Reading a nanobody interface on an Imm33-like protein

The surface this nanobody covers is a patch of aromatic side chains bordered by acidic loops and a helix near the end of the chain. It belongs to an Imm33-like domain-containing protein from Gammaproteobacteria. All structures and binding outcomes here come from calculation, not experiment.

Target sequence: MTKEQILLCEKYSTEYYGIDFDQKVGIALQTLESEPLHALRHVDEKGTSGWFIWGGEFKDDSEFFQSLCGVHLHKYCPHILKYLALKPGYRIMIDRKGFEDIWFDNELIS

Starting nanobody: QVQLVESGGGLVQAEGSLRLSCLVSGDVPSIILAGWYRQAPGKQREFVARIGFFGATKYADSVRGRFTISKDNSKKTLYLQMGSLQPEDTAVYYCRLLSLRAYWGQGTQVTVSS

Modelled complex:
Amino acid sequence: MTKEQILLCEKYSTEYYGIDFDQKVGIALQTLESEPLHALRHVDEKGTSGWFIWGGEFKDDSEFFQSLCGVHLHKYCPHILKYLALKPGYRIMIDRKGFEDIWFDNELIS
Amino acid sequence: QVQLVESGGGLVQAEGSLRLSCLVSGDVPSIILAGWYRQAPGKQREFVARIGFFGATKYADSVRGRFTISKDNSKKTLYLQMGSLQPEDTAVYYCRLLSLRAYWGQGTQVTVSS
């Protein structure tokens, strides 16, 4: 639990819902240099955080996402980390110039 | 675009079995979550089963132990094996895919007679 994660959850008036270090995320590793960065969180289940992360355009490709343990995220996508305590249902779109769009989508948790 | 076509519904006697299929065709997106929902007349649509990107499954309590969800990525098909069917399982069954947004099939009728 970090100060940035707590402040972000307070900003959006939502509970802190962190991930465990050994939980998996889906991540499109080859896209992370592209902006905006995107993430969405569906319901978490055993061994998974529910997070899916990519940069730029989403590709219609069954191999778009790779599995990554959350403990390694700081090496690949440190800018996303402060958002990852948002509960299932949240979507994120950000860039490195200060753009931030965060919203809740009930279809992620249905 | 993406099309979801359910099949395998029909009329079956109580304690019988059916296998539903959901064929995914068109520009198939990366699928984060796939599942089955059902709606009986006069009731709201309810969750039945889902399978995640990493293979984890979850079932509604009312169907646990009787239904099995599975997928075949090479055939782009989602399945629901339904066993020990009861009249209370009578409903229109819908498949649903979650990618960037949700996609729904048109539904297939399952009717369980006593």

Numbering runs sequentially along each chain, without an antibody scheme. Swaps are always in the binder, and target residues are marked as such. Each variant is built on and compared with the working design, the best so far, which is initially the starting nanobody.

Problem: How does A56G in CDR2 fare together with L100A in CDR3?

Solution: The pair is predicted to be neutral and is not kept. Alanine 100 loses leucine's contact with target W54 but retains target F58 and the backbone hydrogen bond to target R91. Position 56 gives up a faint touch on target E45. Binder R96 gains a salt bridge to target E107, possibly offsetting the losses.

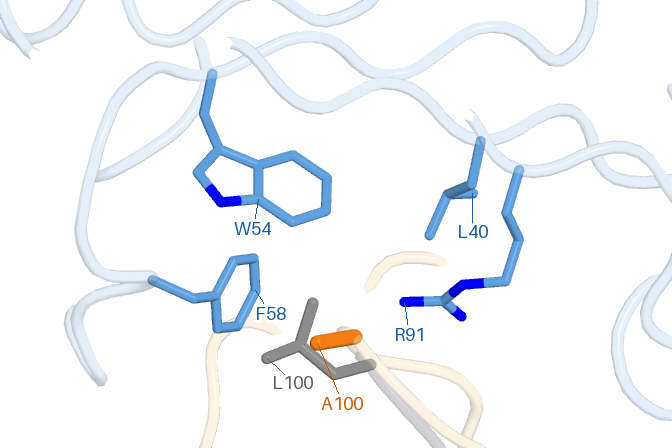
L100A near target W54, F58 and R91, with the old side chain gray, the new one orange and target residues blue. Dashes in these pictures mark polar contacts in a single prediction; the text goes by what most predictions agree on, which may be fewer bonds.

Problem: What follows from D27N in CDR1 and R96F in CDR3?

Solution: The variant ranks far lower, and the model cannot place it reliably. R96 hydrogen-bonds to the backbone of target E107, which a phenylalanine side chain cannot do. That is a plausible cause, since D27 only grazes target D60.

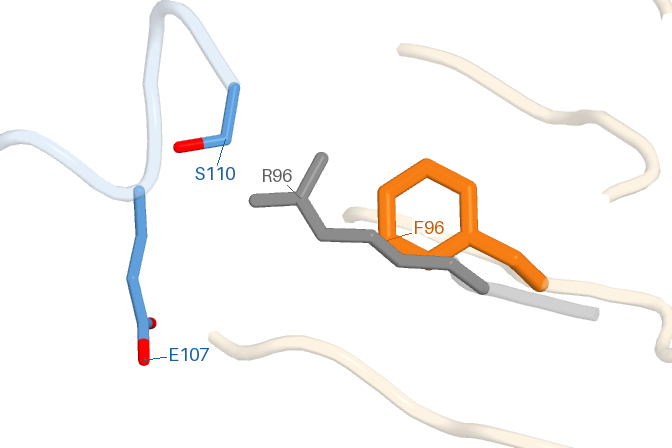
R96F beside target E107 and S110.

Problem: What happens with V28N in CDR1 plus R50F and F54Y in CDR2?

Solution: They rank worse, with an uncertain binding geometry. R50F removes a salt bridge to target E45, while F54Y adds a hydroxyl to a ring lying against target K24, V25, T48 and S67. V28 makes only marginal contact. No single swap can be blamed.

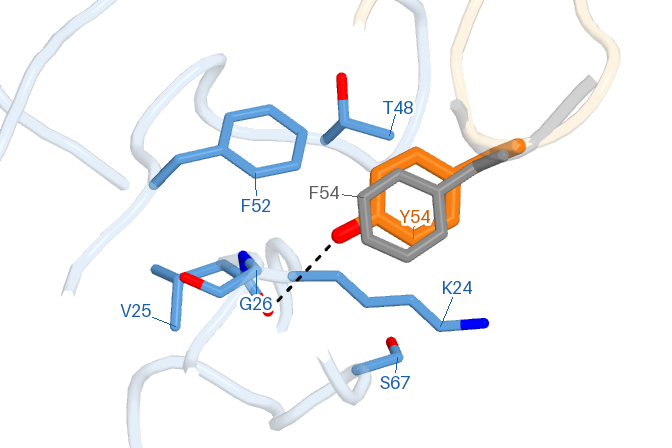
F54Y among target K24, V25, T48 and S67.

Problem: How does R50N do alongside the CDR3 swaps S99L and A102K?

Solution: The calculation strongly disfavors the set and finds no dependable pose. R50N removes the charge that pairs with target E45. Larger side chains replace S99, which brushes target L40, F58 and R91, and A102, which rests on target E107, so crowding is possible.

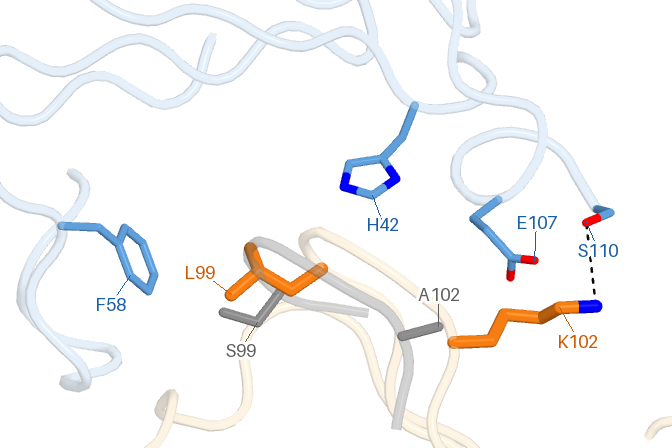
S99L and A102K near target H42, F58 and E107.

Problem: What if R50N is paired with P29G in CDR1?

Solution: This variant ranks far higher and becomes the working design. The salt bridge to target E45 disappears, and position 29 remains peripheral. However, binder S30 gains a backbone-to-backbone hydrogen bond with target K59, I32 reaches target F58, and F54 trades target V25 and T48 for target F52. Replacing rigid proline with flexible glycine may let CDR1 settle more closely, though neither swap is tested alone.

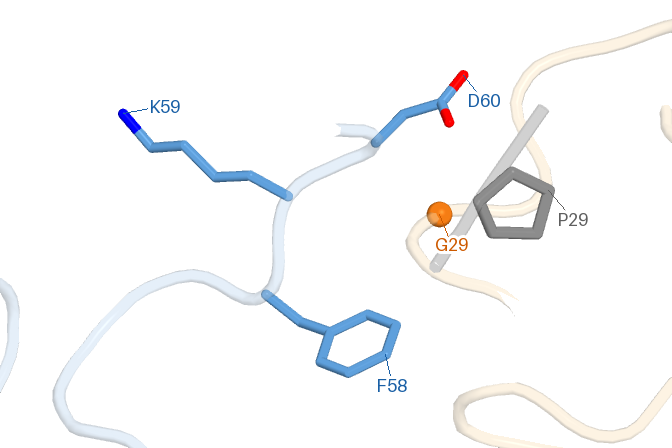
P29G beside target F58, K59 and D60.

Problem: What do D27E and S30Y in CDR1 achieve with F53W in CDR2?

Solution: They are expected to reduce affinity sharply, and no trustworthy pose emerges. S30 nestles against target F58, F64 and F65, and binder F53 against target F52, S62 and F65, so larger rings may not fit. D27E keeps a negative charge at a position near target D60.

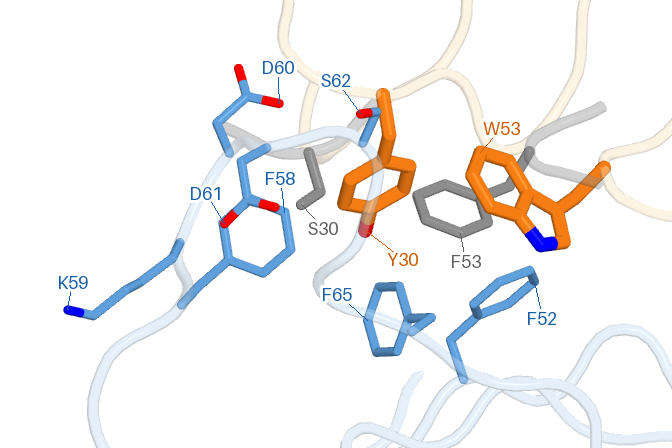
S30Y and F53W around target F52, F58, S62 and F65.

Problem: How does the combination of D27S and F53L compare?

Solution: It ranks lower. Serine 27 replaces a likely repulsion from target D60 with a hydrogen bond, and binder K58 gains contact with target E45. Leucine 53 keeps target F52 and F65 but loses target S62. The missing aromatic ring may cost more than those gains supply.

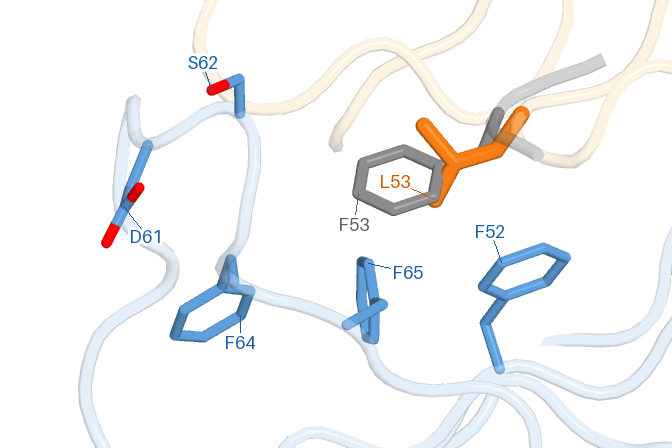
F53L near target F52, S62 and F65.

Problem: What is the effect of F54I in CDR2 with R96A and L98Y in CDR3?

Solution: The trio is predicted to be highly deleterious, and its placement is unresolved. Three contacts are disturbed at once: the F54 ring against target G26, F52, F65, Q66 and S67, the R96 hydrogen bond to target E107, and the fit of L98 against target L108. Their separate costs are unknown.

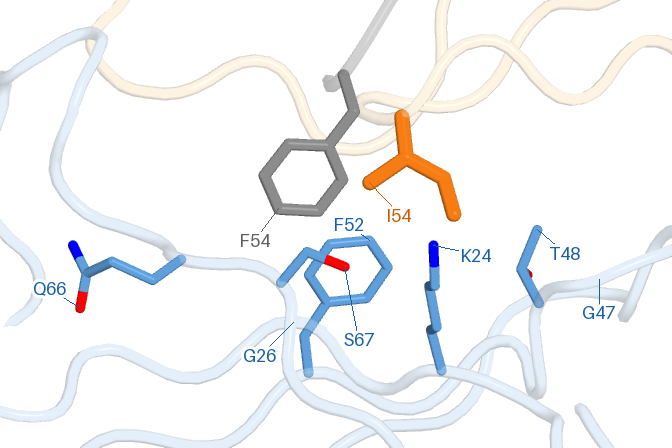
F54I among target G26, F52, Q66 and S67.

Problem: Where does a variant carrying S30L, N50R and R96K rank?

Solution: It ranks better, and all three swaps carry forward. Leucine 30 gives up serine's hydrogen bonds but offers a hydrophobic side chain to target F58, F64 and F65. Lysine 96 keeps the bond to the backbone of target E107, adding a salt bridge to that residue and a hydrogen bond to target S110. The restored R50 leans on target V43. Binder L33 also meets target H42, and W104 hydrogen-bonds to target E107. The credit cannot be divided among the swaps.

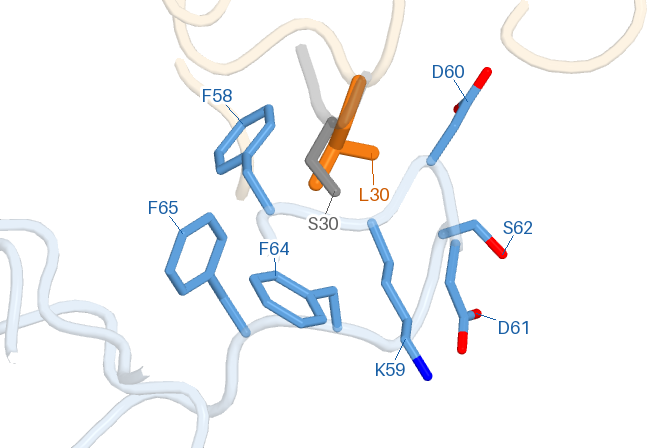
S30L beside target F58, F64 and F65.

Problem: What comes of G29P together with L100G and A102S?

Solution: The result ranks far worse. Glycine 100 keeps the backbone bond to target R91 but has no side chain to cover target W54 and F58, a likely cost. Proline stiffens CDR1 again, and position 29 loses its light touch on target D60. Serine 102 still meets target E107.

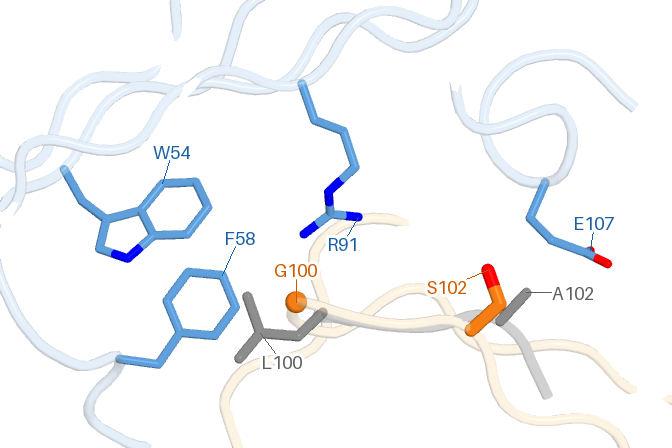
L100G and A102S near target W54, F58, R91 and E107.

Problem: How are two CDR3 phenylalanines, L98F and A102F, received?

Solution: They are strongly disfavored by the calculation. Both keep their old partners, while F98 adds target L40 and F102 adds target L108. Binder W104, however, loses its hydrogen bond to target E107. The rings may crowd the target helix, so broader contact need not mean a better fit.

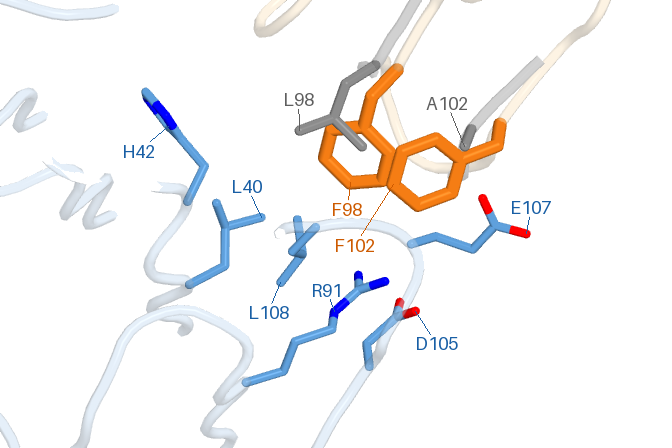
L98F and A102F near target L40, E107 and L108.

Problem: What about A56G and K58R in CDR2 with R101Y in CDR3?

Solution: This set is expected to enhance affinity and becomes the working design. Arginine 58 lies against target E45, which lysine only brushes, and glycine 56 comes within slight reach of it too. Position 101 grazes target R91 before and after, but tyrosine removes a positive charge near that arginine. Either the closer contact or the charge relief could contribute.

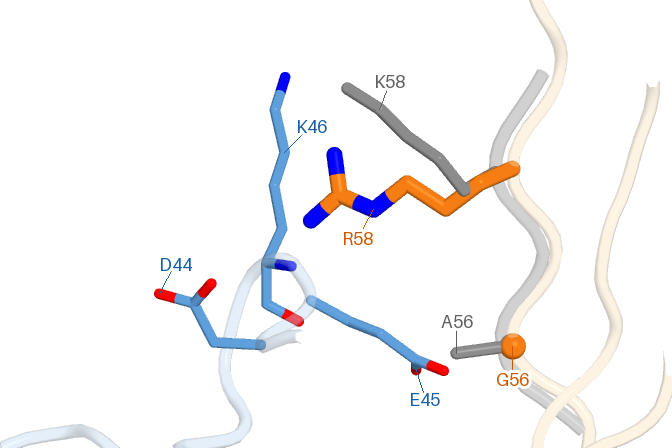
K58R and A56G beside target D44, E45 and K46.

Problem: How do K96R and L100F perform in CDR3?

Solution: They rank much lower. Arginine keeps both interactions with target E107 but loses the hydrogen bond to target S110. Phenylalanine 100 has the same partners as leucine, while binder L98 loses target H42. A bulkier loop may sit less well, though these modest changes do not fully explain so large a drop.

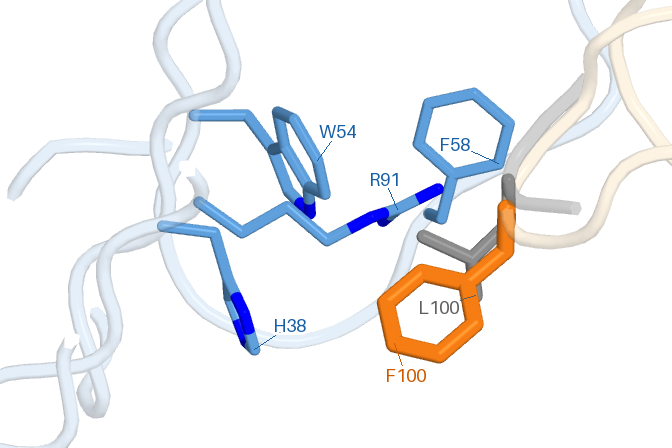
L100F near target W54, F58 and R91.

Problem: What do the asparagine swaps L30N and R58N bring?

Solution: The calculation disfavors them. Position 30 gains hydrogen bonds to target K59, D60 and D61 but leaves target F64, and position 58 retains little contact with target E45. Binder F54 also slips from target G26, F52 and F65. The new polar bonds apparently do not repay the lost packing.

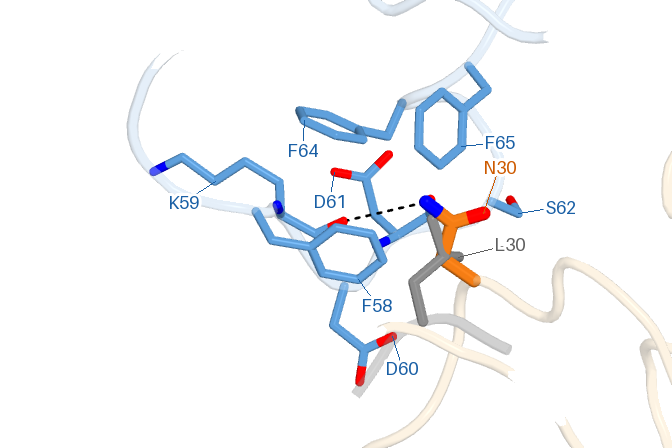
L30N among target F58, K59, D60, D61 and F65.

Problem: How does L30T fare with S99R and L100T?

Solution: The variant is predicted to be deleterious. Arginine 99 gains a salt bridge to target D60 and rests on target F58, while threonine 100 keeps leucine's partners. Threonine 30 hydrogen-bonds much as asparagine does and also loses target F64. Binder F54 again leaves target G26, F52 and F65, suggesting that a polar residue at 30 can shift the fit of CDR2.

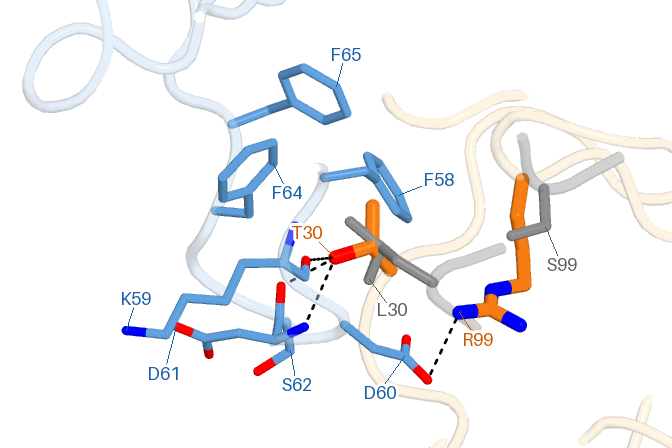
L30T and S99R near target F58, D60, D61 and F65.

Problem: What results from I32M in CDR1 and S99D in CDR3?

Solution: Affinity is expected to fall steeply. Methionine adds target H42 and F58 to isoleucine's partners, target L40, F52 and F65. Aspartate 99, however, brings a negative charge near target D60, while binder L30 loses target F64 and F54 loses target G26. Repulsion and a shifted fit are both plausible causes.

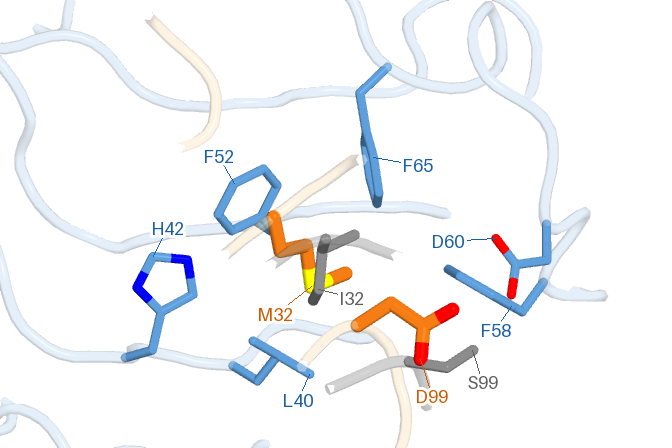
I32M and S99D near target L40, F52, F58 and D60.

Problem: How does the set L30Y, K96L and L100S compare?

Solution: It ranks far worse, with no reliable docking arrangement. Leucine 96 cannot reproduce lysine's polar bonds to target E107 and S110, and serine 100 offers little hydrophobic surface to target W54 and F58. Tyrosine may again be too large among the target phenylalanines around position 30.

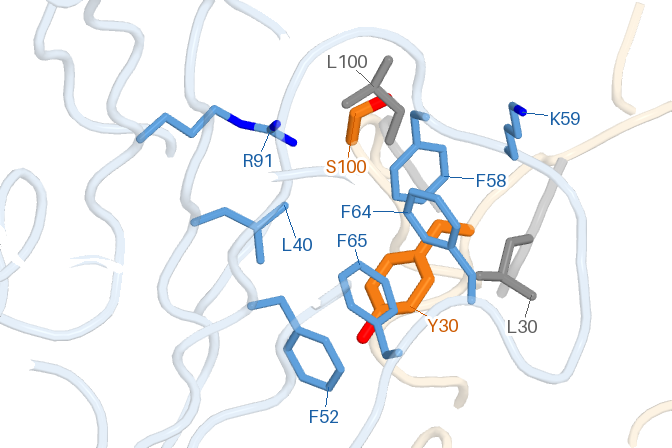
L30Y and L100S, laid onto the earlier design's pose, near target F58, F64, F65 and R91.

Problem: What is the outcome of G56H with L100W?

Solution: The pair is heavily disfavored in the calculation. Histidine 56 only skims target E45 and T48. Tryptophan 100 keeps target W54 and the bond to target R91, but trades target F58 for M93. Binder I32 loses target F65 and L98 loses target H42, consistent with a large ring displacing nearby contacts.

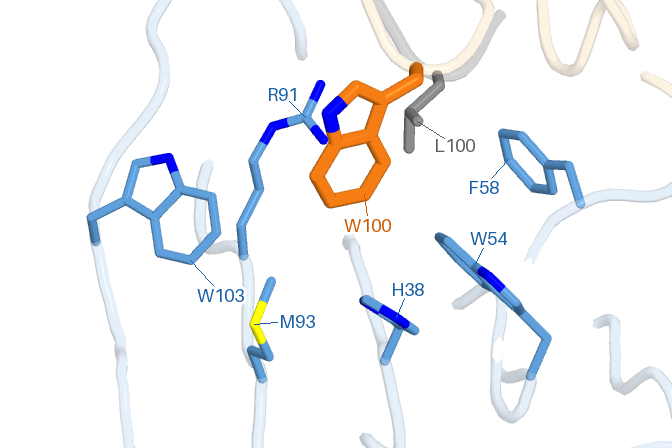
L100W among target W54, F58, R91 and M93.

Problem: What happens when L33V in CDR1 joins G52D and F54R in CDR2?

Solution: The variant ranks far lower. Valine 33 still meets target H42, though binder L98 no longer does, and position 52 has no lasting contact either way. Arginine 54 merely grazes target T48 and S67, where phenylalanine fits against target G26, F52, F65, Q66 and S67. Losing that ring is the likeliest cause.

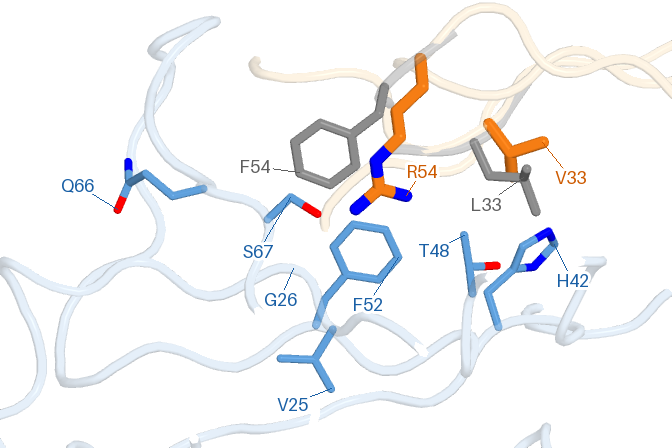
F54R and L33V near target G26, H42, F52 and S67.

The best design overall is the working design that takes up A56G, K58R and R101Y. It also carries P29G, S30L and R96K, with position 50 back to arginine. It ranks far better than the start, and its predicted interface is confident.

Final nanobody: QVQLVESGGGLVQAEGSLRLSCLVSGDVGLIILAGWYRQAPGKQREFVARIGFFGGTRYADSVRGRFTISKDNSKKTLYLQMGSLQPEDTAVYYCKLLSLYAYWGQGTQVTVSS

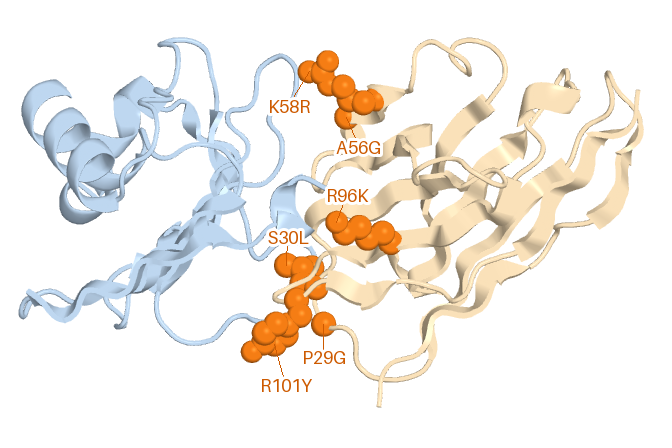
The whole final complex, with the target pale blue, the binder pale orange and side chains that differ from the start as orange spheres.

For this target, the predictions favor hydrophobic coverage of the aromatic patch. Binder L30, I32, F53 and F54 surround target F65 and its neighbors, with leucine preferred at 30, phenylalanine at 53 and 54, and flexible glycine at 29. In CDR3, medium-sized leucines suit position 98, against target H42 and L108, and position 100, against target W54 and F58, although alanine at 100 is tolerated in one pairing. Position 102 appears to suit a small side chain.

At the acidic edges, the predictions favor lysine at binder 96 for target E107 and S110, and arginine at 58 beside target E45. The framework contributes too: Y37 bonds to target S110, W104 to target E107, and K76 to target D60.

The calculations argue against new aromatic rings at binder 30, 98, 100 and 102, nonpolar residues at 96, aspartate at 99, and trading hydrophobic packing for extra hydrogen bonds. Because every variant combines swaps, each of these preferences remains an inference.